A tryptophan in a loop, next to helices rich in glutamate, marks the site on this target, a sulfurtransferase from Pseudomonadota. The binder is a 117-residue nanobody. All structures and binding effects here are predictions from computer models of the interface, not measurements.

Target sequence: MVPGRGRGVETVSDESSQLYVAGEPISLDAEGFLVDREHWFPEVAEALADRDGVQLGEDHWWLIEFVRDHHARYGNPPLMRVVVAEYRKRRPDSRGSRDLYRLFPDGPVREACRYGGLPKPDWCI

Starting nanobody: EVQLVESGGGLVQTGGSLRLSCTASGSTFEFFYMGWYRQVPGTQYELVAGIYDDKFKKYEDSVKGRFTISRDNAKNTLYLQMNSLKPEDTGMYYCAGLPTASFKRSWGQGTQVTVSS

Predicted starting complex, target first:
């Protein structure tokens, strides 16, 4: 199977995958993180989520904004239990991390960072 | 719900200038992101310029040096200053934003920009 590079969203096995989002070429690493974070804009998050079969709703965007703001302030992603605590303020009837994993099955903080154009969280080692 | 209203489009000759405005109404002017997009006839929407965190501005390569995005939070208004306009800049220009209150993307109805030779 040798897919070529093309316009639009394409999942290929090469070292520098590209998306075309609203006319902009966006380079991704092998794990789907932005190579150059300065190229991020909201449609990039939507394009990444579309590749995963995820449609970004209000709660997805809330966490994406939360991790981007946290990174801007502190230089790192938030701890999961901080995220859960803040989510419960927004959604008092939530089941906490259970609802966050429903939104982001591969890990709420990791995936919010990936969709948000931030570095992969390194404490997940 | 936040509503966005564009103004400032029109007919202008090549080399001319226009200033687009996008005024937010119905809530406080708190956006995670705002941007200008355009649809040139026969194409998909394309990003023209975006602004977030009040610090970061992004421009499409074809408009760099000619277009300037800015915000005036006191007036709840996003601007796009368009200088040295070319016929290929012709299209419907839309303001879009992600308000922090709902994260439901809001679009304006658009303002037509037509650049004649």
């Amino acid at each position: 199977m040798v897919p070529g590079r093309g316009r639009g969203v394409e999942t290929v096995s090469d070292e520098s995958s590209q998306l075309y989002v609203a006319g902009e070429p966006i380079s991704l690493d092998a794990e789907g993180f932005l190579v150059d974070r300065e190229h991020w804009f909201p449609e990039v998050a939507e394009a990444l989520a579309d590749r995963d079969g995820v449609q970004l709703g209000e709660d997805h965007w809330w966490l994406i904004e939360f991790v981007r703001d946290h990174h801007a302030r502190y230089g790192n992603p938030p701890l999961m239990r901080v995220v859960v605590a803040e989510y419960r303020k927004r959604r008092p009837d939530s089941r906490g991390s259970r609802d966050l994993y429903r939104l982001f099955p591969d890990g709420p903080v990791r995936e919010a960072c990936r969709y948000g154009g931030l570095p992969k969280p390194d404490w997940c080692i | 719900e936040v509503q966005l209203v564009e103004s400032g489009g029109g007919l202008v000759q090549t080399g001319g200038s226009l200033r687009l405005s996008c005024t937010a109404s119905g809530s406080t002017f708190e956006f995670f992101y705002m941007g200008w997009y355009r649809q040139v006839p026969g194409t998909q929407y394309e990003l023209v310029a975006g602004i977030y965190d009040d610090k970061f501005k992004k421009y499409e390569d074809s408009v760099k040096g000619r277009f300037t995005i800015s915000r005036d939070n006191a007036k709840n208004t996003l601007y796009l200053q368009m200088n040295s306009l070319k016929p290929e800049d012709t299209g419907m220009y839309y303001c879009a934003g992600l308000p922090t209150a709902s994260f439901k993307r809001s679009w304006g109805q658009g303002t037509q920009v037509t650049v004649s030779s």

Residues are numbered sequentially along each chain, not by an antibody scheme. Every mutation is in the binder, and each candidate is built on and compared with the baseline, the best design up to that point.

## Candidate 1

F32A/F103H/R105P is predicted to destabilize the complex severely, and no reliable pose emerges. In the baseline, F32 of CDR1 rests against target W40, E65 and R68. In CDR3, F103 covers target W61, W62 and E65, and R105 forms salt bridges with target E43 and E46. Losing two phenyl rings and a complementary charge plausibly costs too much, though the effects cannot be separated.

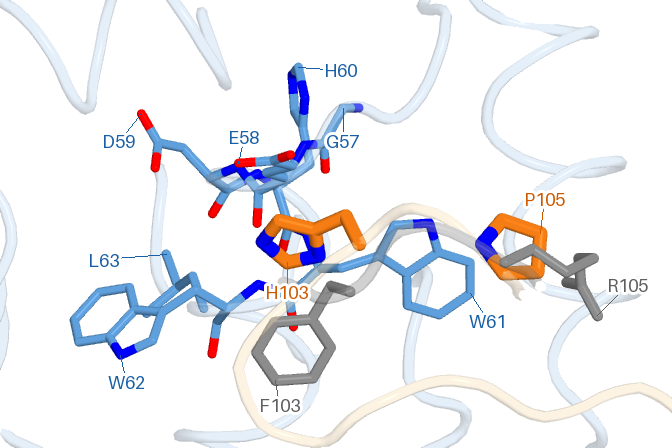
F103H and R105P laid onto the baseline pose near target E58, W61 and W62, with old side chains gray, new ones orange and target residues blue. Here and below, any dashes link polar atoms that lie close in one sampled model; a bond that most other predictions lack is treated as absent in the text.

## Candidate 2

F32L/D53Y/L98V comes out behind in the prediction, with an uncertain binding mode. It replaces the ring at binder position 32 and shortens L98, the CDR3 residue lying against target P42 and W61. Binder D53, in CDR2, only grazes target R68 beforehand. Poorer hydrophobic contact is a possible cause.

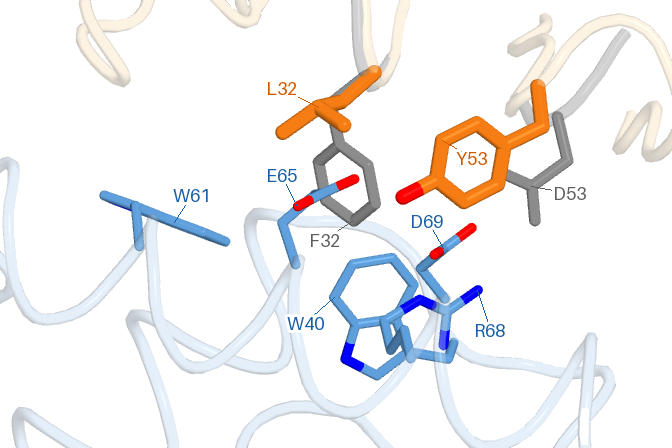
F32L and D53Y laid onto the baseline pose beside target W40, W61, E65, R68 and D69.

## Candidate 3

K58V is predicted to stabilize the complex and becomes the baseline. The CDR2 lysine touches target H39 and F41 and forms a salt bridge with target E24, whereas valine keeps only F41. The pose shifts: binder Y33 and L47 reach target E43, binder Y52 gains a hydrogen bond to target E65, and binder F32 leaves target W40. The salt bridge is evidently dispensable, and the compact side chain may let the rest of the interface settle better.

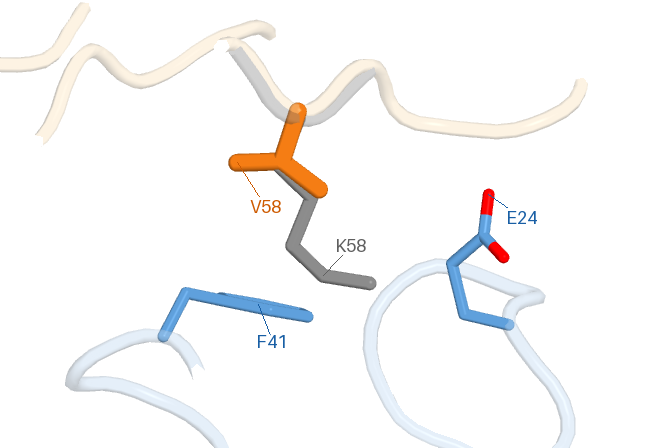
K58V beside target E24 and F41, with the old binder laid onto the new pose.

## Candidate 4

F56Y falls far behind in the prediction and is dropped. Binder F56, in CDR2, only brushes target E38, W40 and F41, yet one added hydroxyl leaves the model without a dependable pose. These faint contacts do not explain the loss.

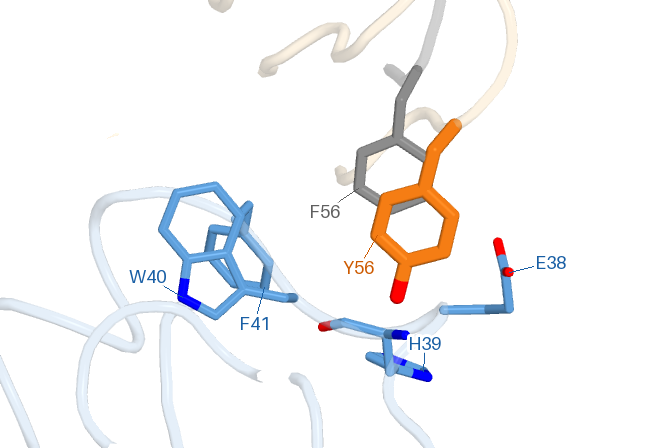
F56Y beside target E38, H39, W40 and F41.

## Candidate 5

For Y52F/L98A/S102R, the prediction is a strongly destabilized complex with no clear placement. Binder Y52, in CDR2, lies against target W40 and P42 and hydrogen-bonds to target E65 and R68, which a phenyl ring cannot do. Alanine also removes the side chain that meets target W61, and arginine adds bulk and charge at the fringe of target E58 and R90. Any of the three could contribute.

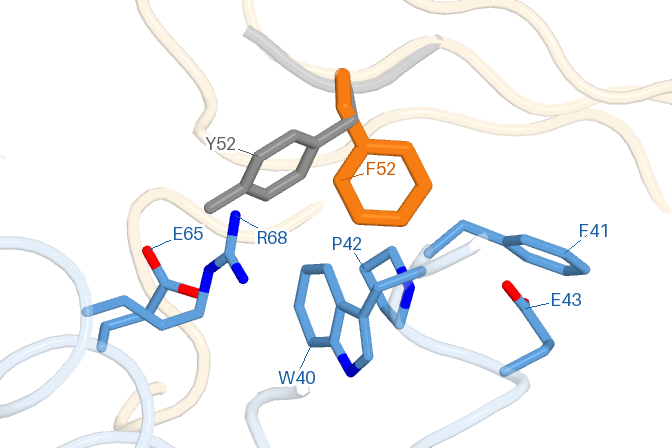
Y52F laid onto the baseline pose among target W40, P42, E65 and R68.

## Candidate 6

F32I is predicted to destabilize the complex greatly. The phenylalanine touches only target E65 in this baseline, but with isoleucine no convincing pose remains. Hydrophobicity alone seems insufficient, and the flat ring may supply a shape that a branched side chain cannot.

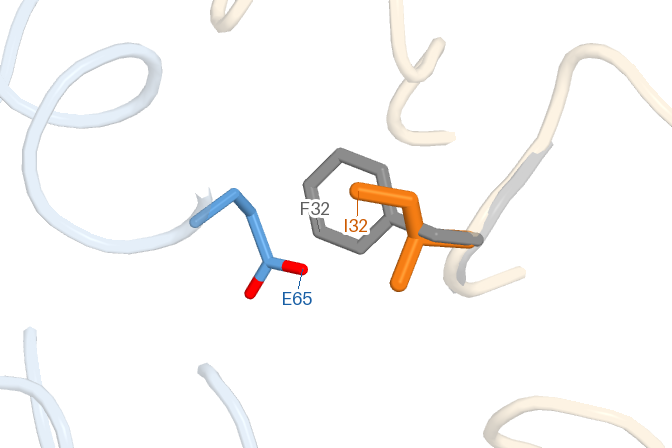
F32I laid onto the baseline pose next to target E65.

## Candidate 7

Y52L comes out behind in the prediction. Leucine retains target W40 but gives up target P42 and the hydrogen bonds to target E65 and R68. Binder F56 and L98 pick up target H39 and P42, respectively, while binder F103 loses target E58. The new contacts apparently do not make up for what the tyrosine provides.

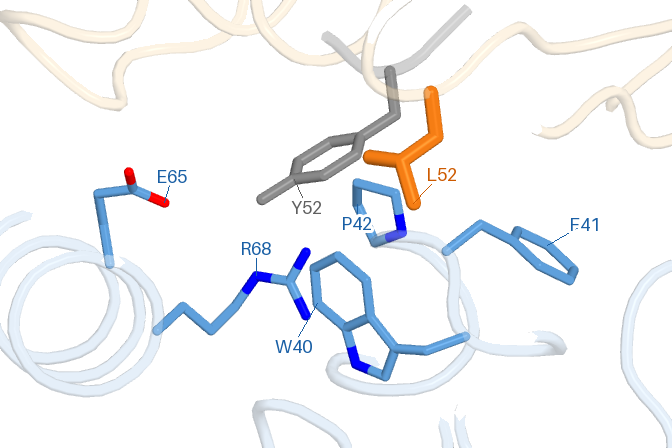
Y52L among target W40, F41, P42, E65 and R68.

## Candidate 8

Y52M/A101P/F103Y comes out ahead in the prediction, and all three mutations enter the baseline. Binder M52 lacks the tyrosine's hydrogen bonds but keeps both target W40 and P42. Binder Y103 preserves the ring's contacts with target E58, W61, W62 and E65 and adds a hydrogen bond to E65. In CDR3, P101 and S102 form backbone hydrogen bonds to target R90, and binder F32 regains target W40. Proline may steady the loop while Y103 takes over as the partner of target E65, but no single mutation can be credited.

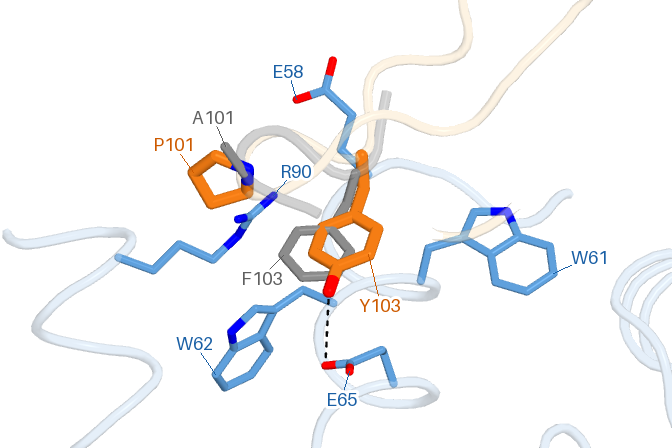
F103Y and A101P with target E58, W61, W62, E65 and R90.

## Candidate 9

M52F is predicted to destabilize the complex sharply. Both side chains touch target W40 and P42, so the contacts offer no explanation. Phenylalanine may fit poorly because it has neither methionine's flexibility nor tyrosine's hydroxyl.

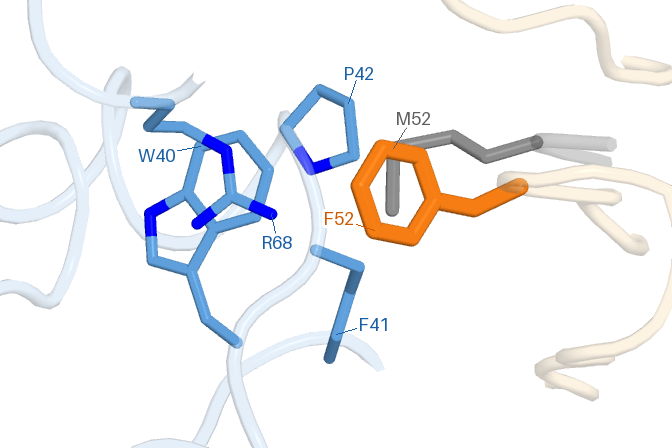
M52F beside target W40, F41, P42 and R68.

## Candidate 10

The prediction puts F32I/P101V/R105Y far behind, without a trustworthy pose. The baseline has binder F32 against target W40, W61 and E65, binder P101 bonded through its backbone to target R90, and binder R105 paired with target E46. F32I is already costly alone in an earlier baseline, so little can be inferred about the other two mutations.

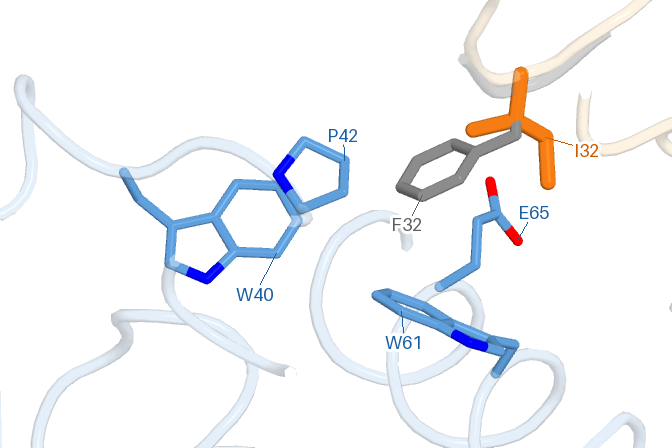
F32I laid onto the baseline pose among target W40, P42, W61 and E65.

## Candidate 11

F32I/Y33K/Y103Q is also predicted to destabilize the complex heavily, and its placement is unresolved. Besides F32, it removes binder Y33, which meets target P42 and hydrogen-bonds to target E43, and binder Y103, which covers target W61 and W62. Lysine and glutamine can form hydrogen bonds but probably cannot replace these broad aromatic surfaces.

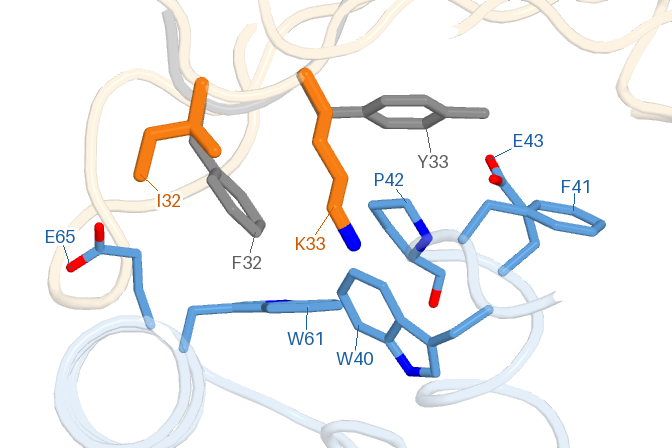
Y33K and F32I laid onto the baseline pose near target W40, P42, E43, W61 and E65.

## Candidate 12

Y33R lands far behind in the prediction, and the model cannot place it with confidence. A positive charge near target E43 looks complementary, but the CDR1 tyrosine already hydrogen-bonds to that glutamate while resting against target P42. Ring contact with the proline likely matters more here than charge.

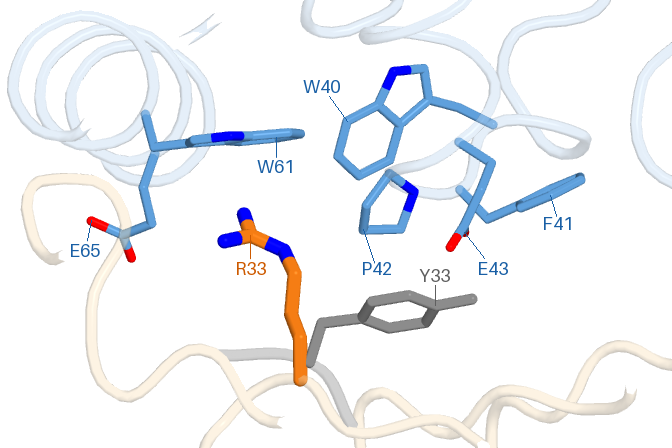
Y33R laid onto the baseline pose near target W40, F41, P42 and E43.

## Candidate 13

F32N/Y59M/R105L carries a large predicted destabilization. Binder N32 makes no lasting contact, and L105 trades the salt bridge to target E46 for contact with target P42. Binder position 59, in CDR2, stays at the margin of target A22. In a shifted pose, binder Y33, M52 and F56 gain target F41, H39 and I26, respectively, but lose ground elsewhere: Y33 leaves target E43, M52 leaves target W40, and binder L47 leaves target F41. The lost ring and charge are the likelier causes.

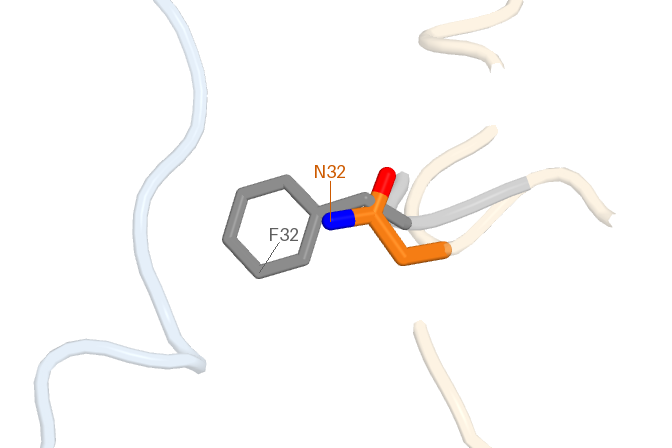
F32N with the old binder laid onto the new pose and no target residue close enough to be drawn.

## Candidate 14

D53R is predicted to stabilize the complex and is carried forward. The aspartate has no steady partner, whereas arginine forms a salt bridge with target E65. The pose adjusts: binder Y33 and L47 leave target E43, Y33 meets target F41, and L47 gains target E24 and a backbone hydrogen bond with target A22. Turning an idle negative charge into a long positive side chain probably suits this acidic helix.

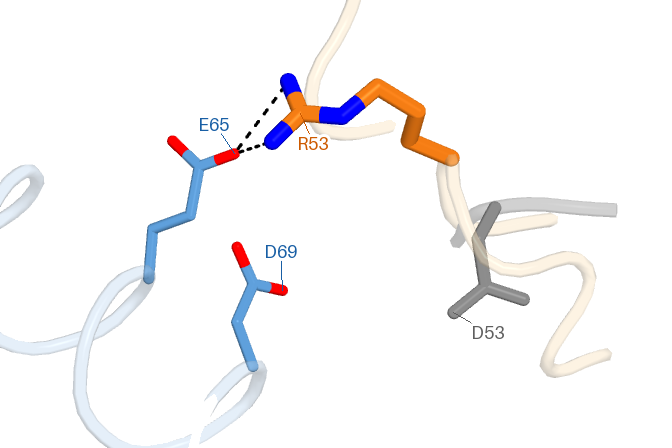
D53R near target E65 and D69, with the old binder laid onto the new pose.

## Candidate 15

F32N/F56H/S102P comes out far behind in the prediction. Binder H56 keeps target E38 and adds a hydrogen bond to its backbone, but N32 loses target W40 and W61, retaining only E65. Binder P102 loses the serine's faint contact with target E58. The salt bridge from binder R53 and the hydrogen bond from binder Y103 to target E65 both disappear. These losses seem to outweigh the new bond and the relief of a like-charge approach between binder D54 and target D69.

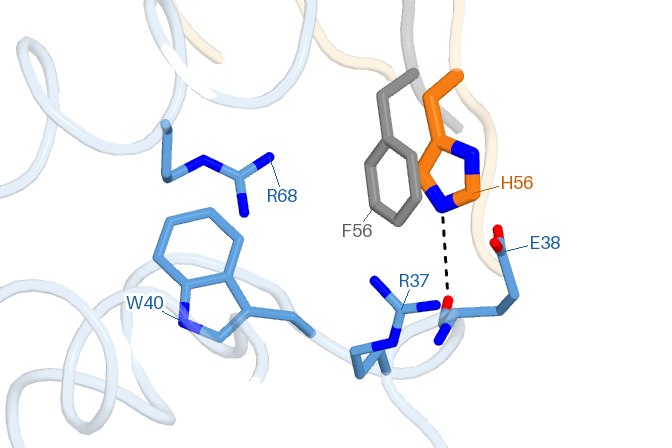
F56H beside target R37, E38, W40 and R68.

## Candidate 16

With K57G/V58A/Y103W, the complex is predicted to be much less stable. In CDR2, G57 loses a marginal contact with target E38, and A58 gives up target H39, only skimming target E38 and W40. Binder W103 covers the same residues as tyrosine but lacks its hydrogen bond to target E65. That loss and a looser CDR2 could both matter, even though binder D54 again moves away from target D69.

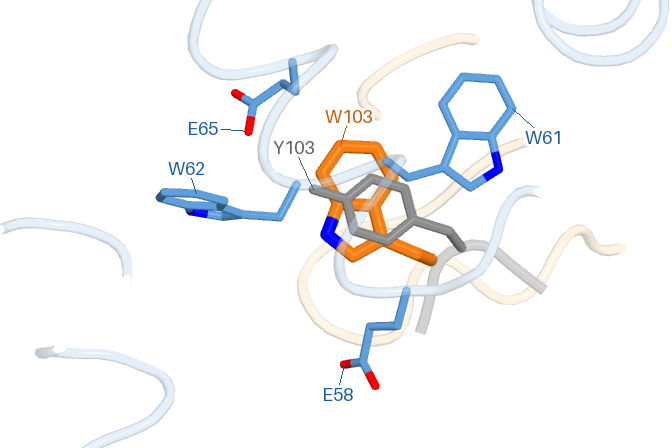
Y103W against target E58, W61, W62 and E65.

## Candidate 17

F32I/Y33R/R105S trails far behind in the prediction and yields no reliable pose. It joins two CDR1 mutations that are each unfavorable alone, removing the rings that meet target W40, F41, P42 and W61. Serine also cannot maintain the salt bridges from binder R105 to target E43 and E46.

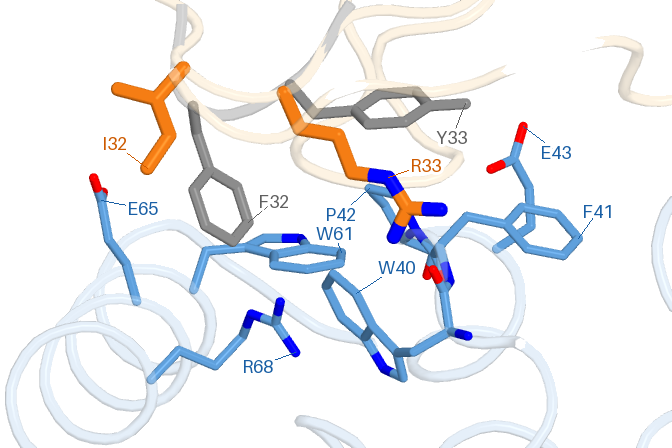
Y33R and F32I laid onto the baseline pose near target W40, F41, P42, W61 and E65.

## The resulting design

The best design is candidate 14, which carries Y52M/D53R/K58V/A101P/F103Y. It comes out far ahead of the starting nanobody in the prediction, with a confidently modelled interface.

Final sequence: EVQLVESGGGLVQTGGSLRLSCTASGSTFEFFYMGWYRQVPGTQYELVAGIMRDKFKVYEDSVKGRFTISRDNAKNTLYLQMNSLKPEDTGMYYCAGLPTPSYKRSWGQGTQVTVSS

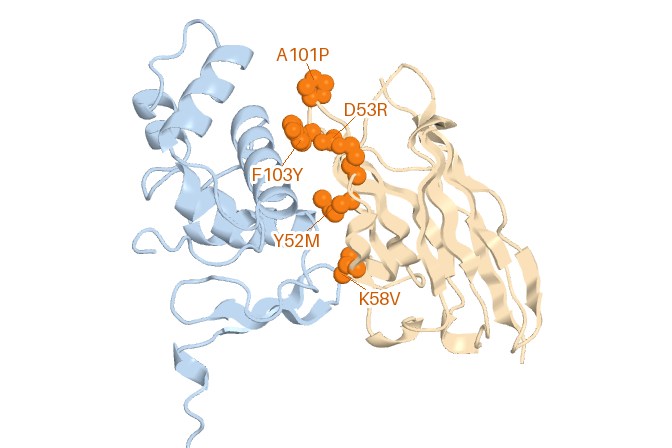
The whole final complex, with the target pale blue, the binder pale orange and side chains that differ from the start as orange spheres.

## What the target wants

The predictions favor aromatic and nonpolar side chains over target W40, F41, P42, W61 and W62. Binder F32 and Y33 have the clearest support, since F32I and Y33R are each very costly alone. Binder L98 and Y103 cover the rest of this surface, with Y103 also hydrogen-bonding to target E65, though neither is tested in isolation. On the loop side, the models prefer methionine to phenylalanine at binder position 52, phenylalanine to tyrosine at 56, and valine to lysine at 58.

Around that core, the predictions favor partners for the target's glutamates: binder R53 for E65, binder R105 for E43 and E46, and framework Y37 for E43. Framework L47 adds a backbone hydrogen bond to target A22. Two like-charge pairs remain, binder D54 near target D69 and binder E60 near target E24, and neither binder residue is mutated here.

The predictions disfavor replacing the CDR1 rings, even with a complementary charge, and trimming several contact residues at once. Every candidate that removes binder R105 also comes out far behind, although always with other mutations. Positive charge appears most useful where it reaches a glutamate without displacing a ring.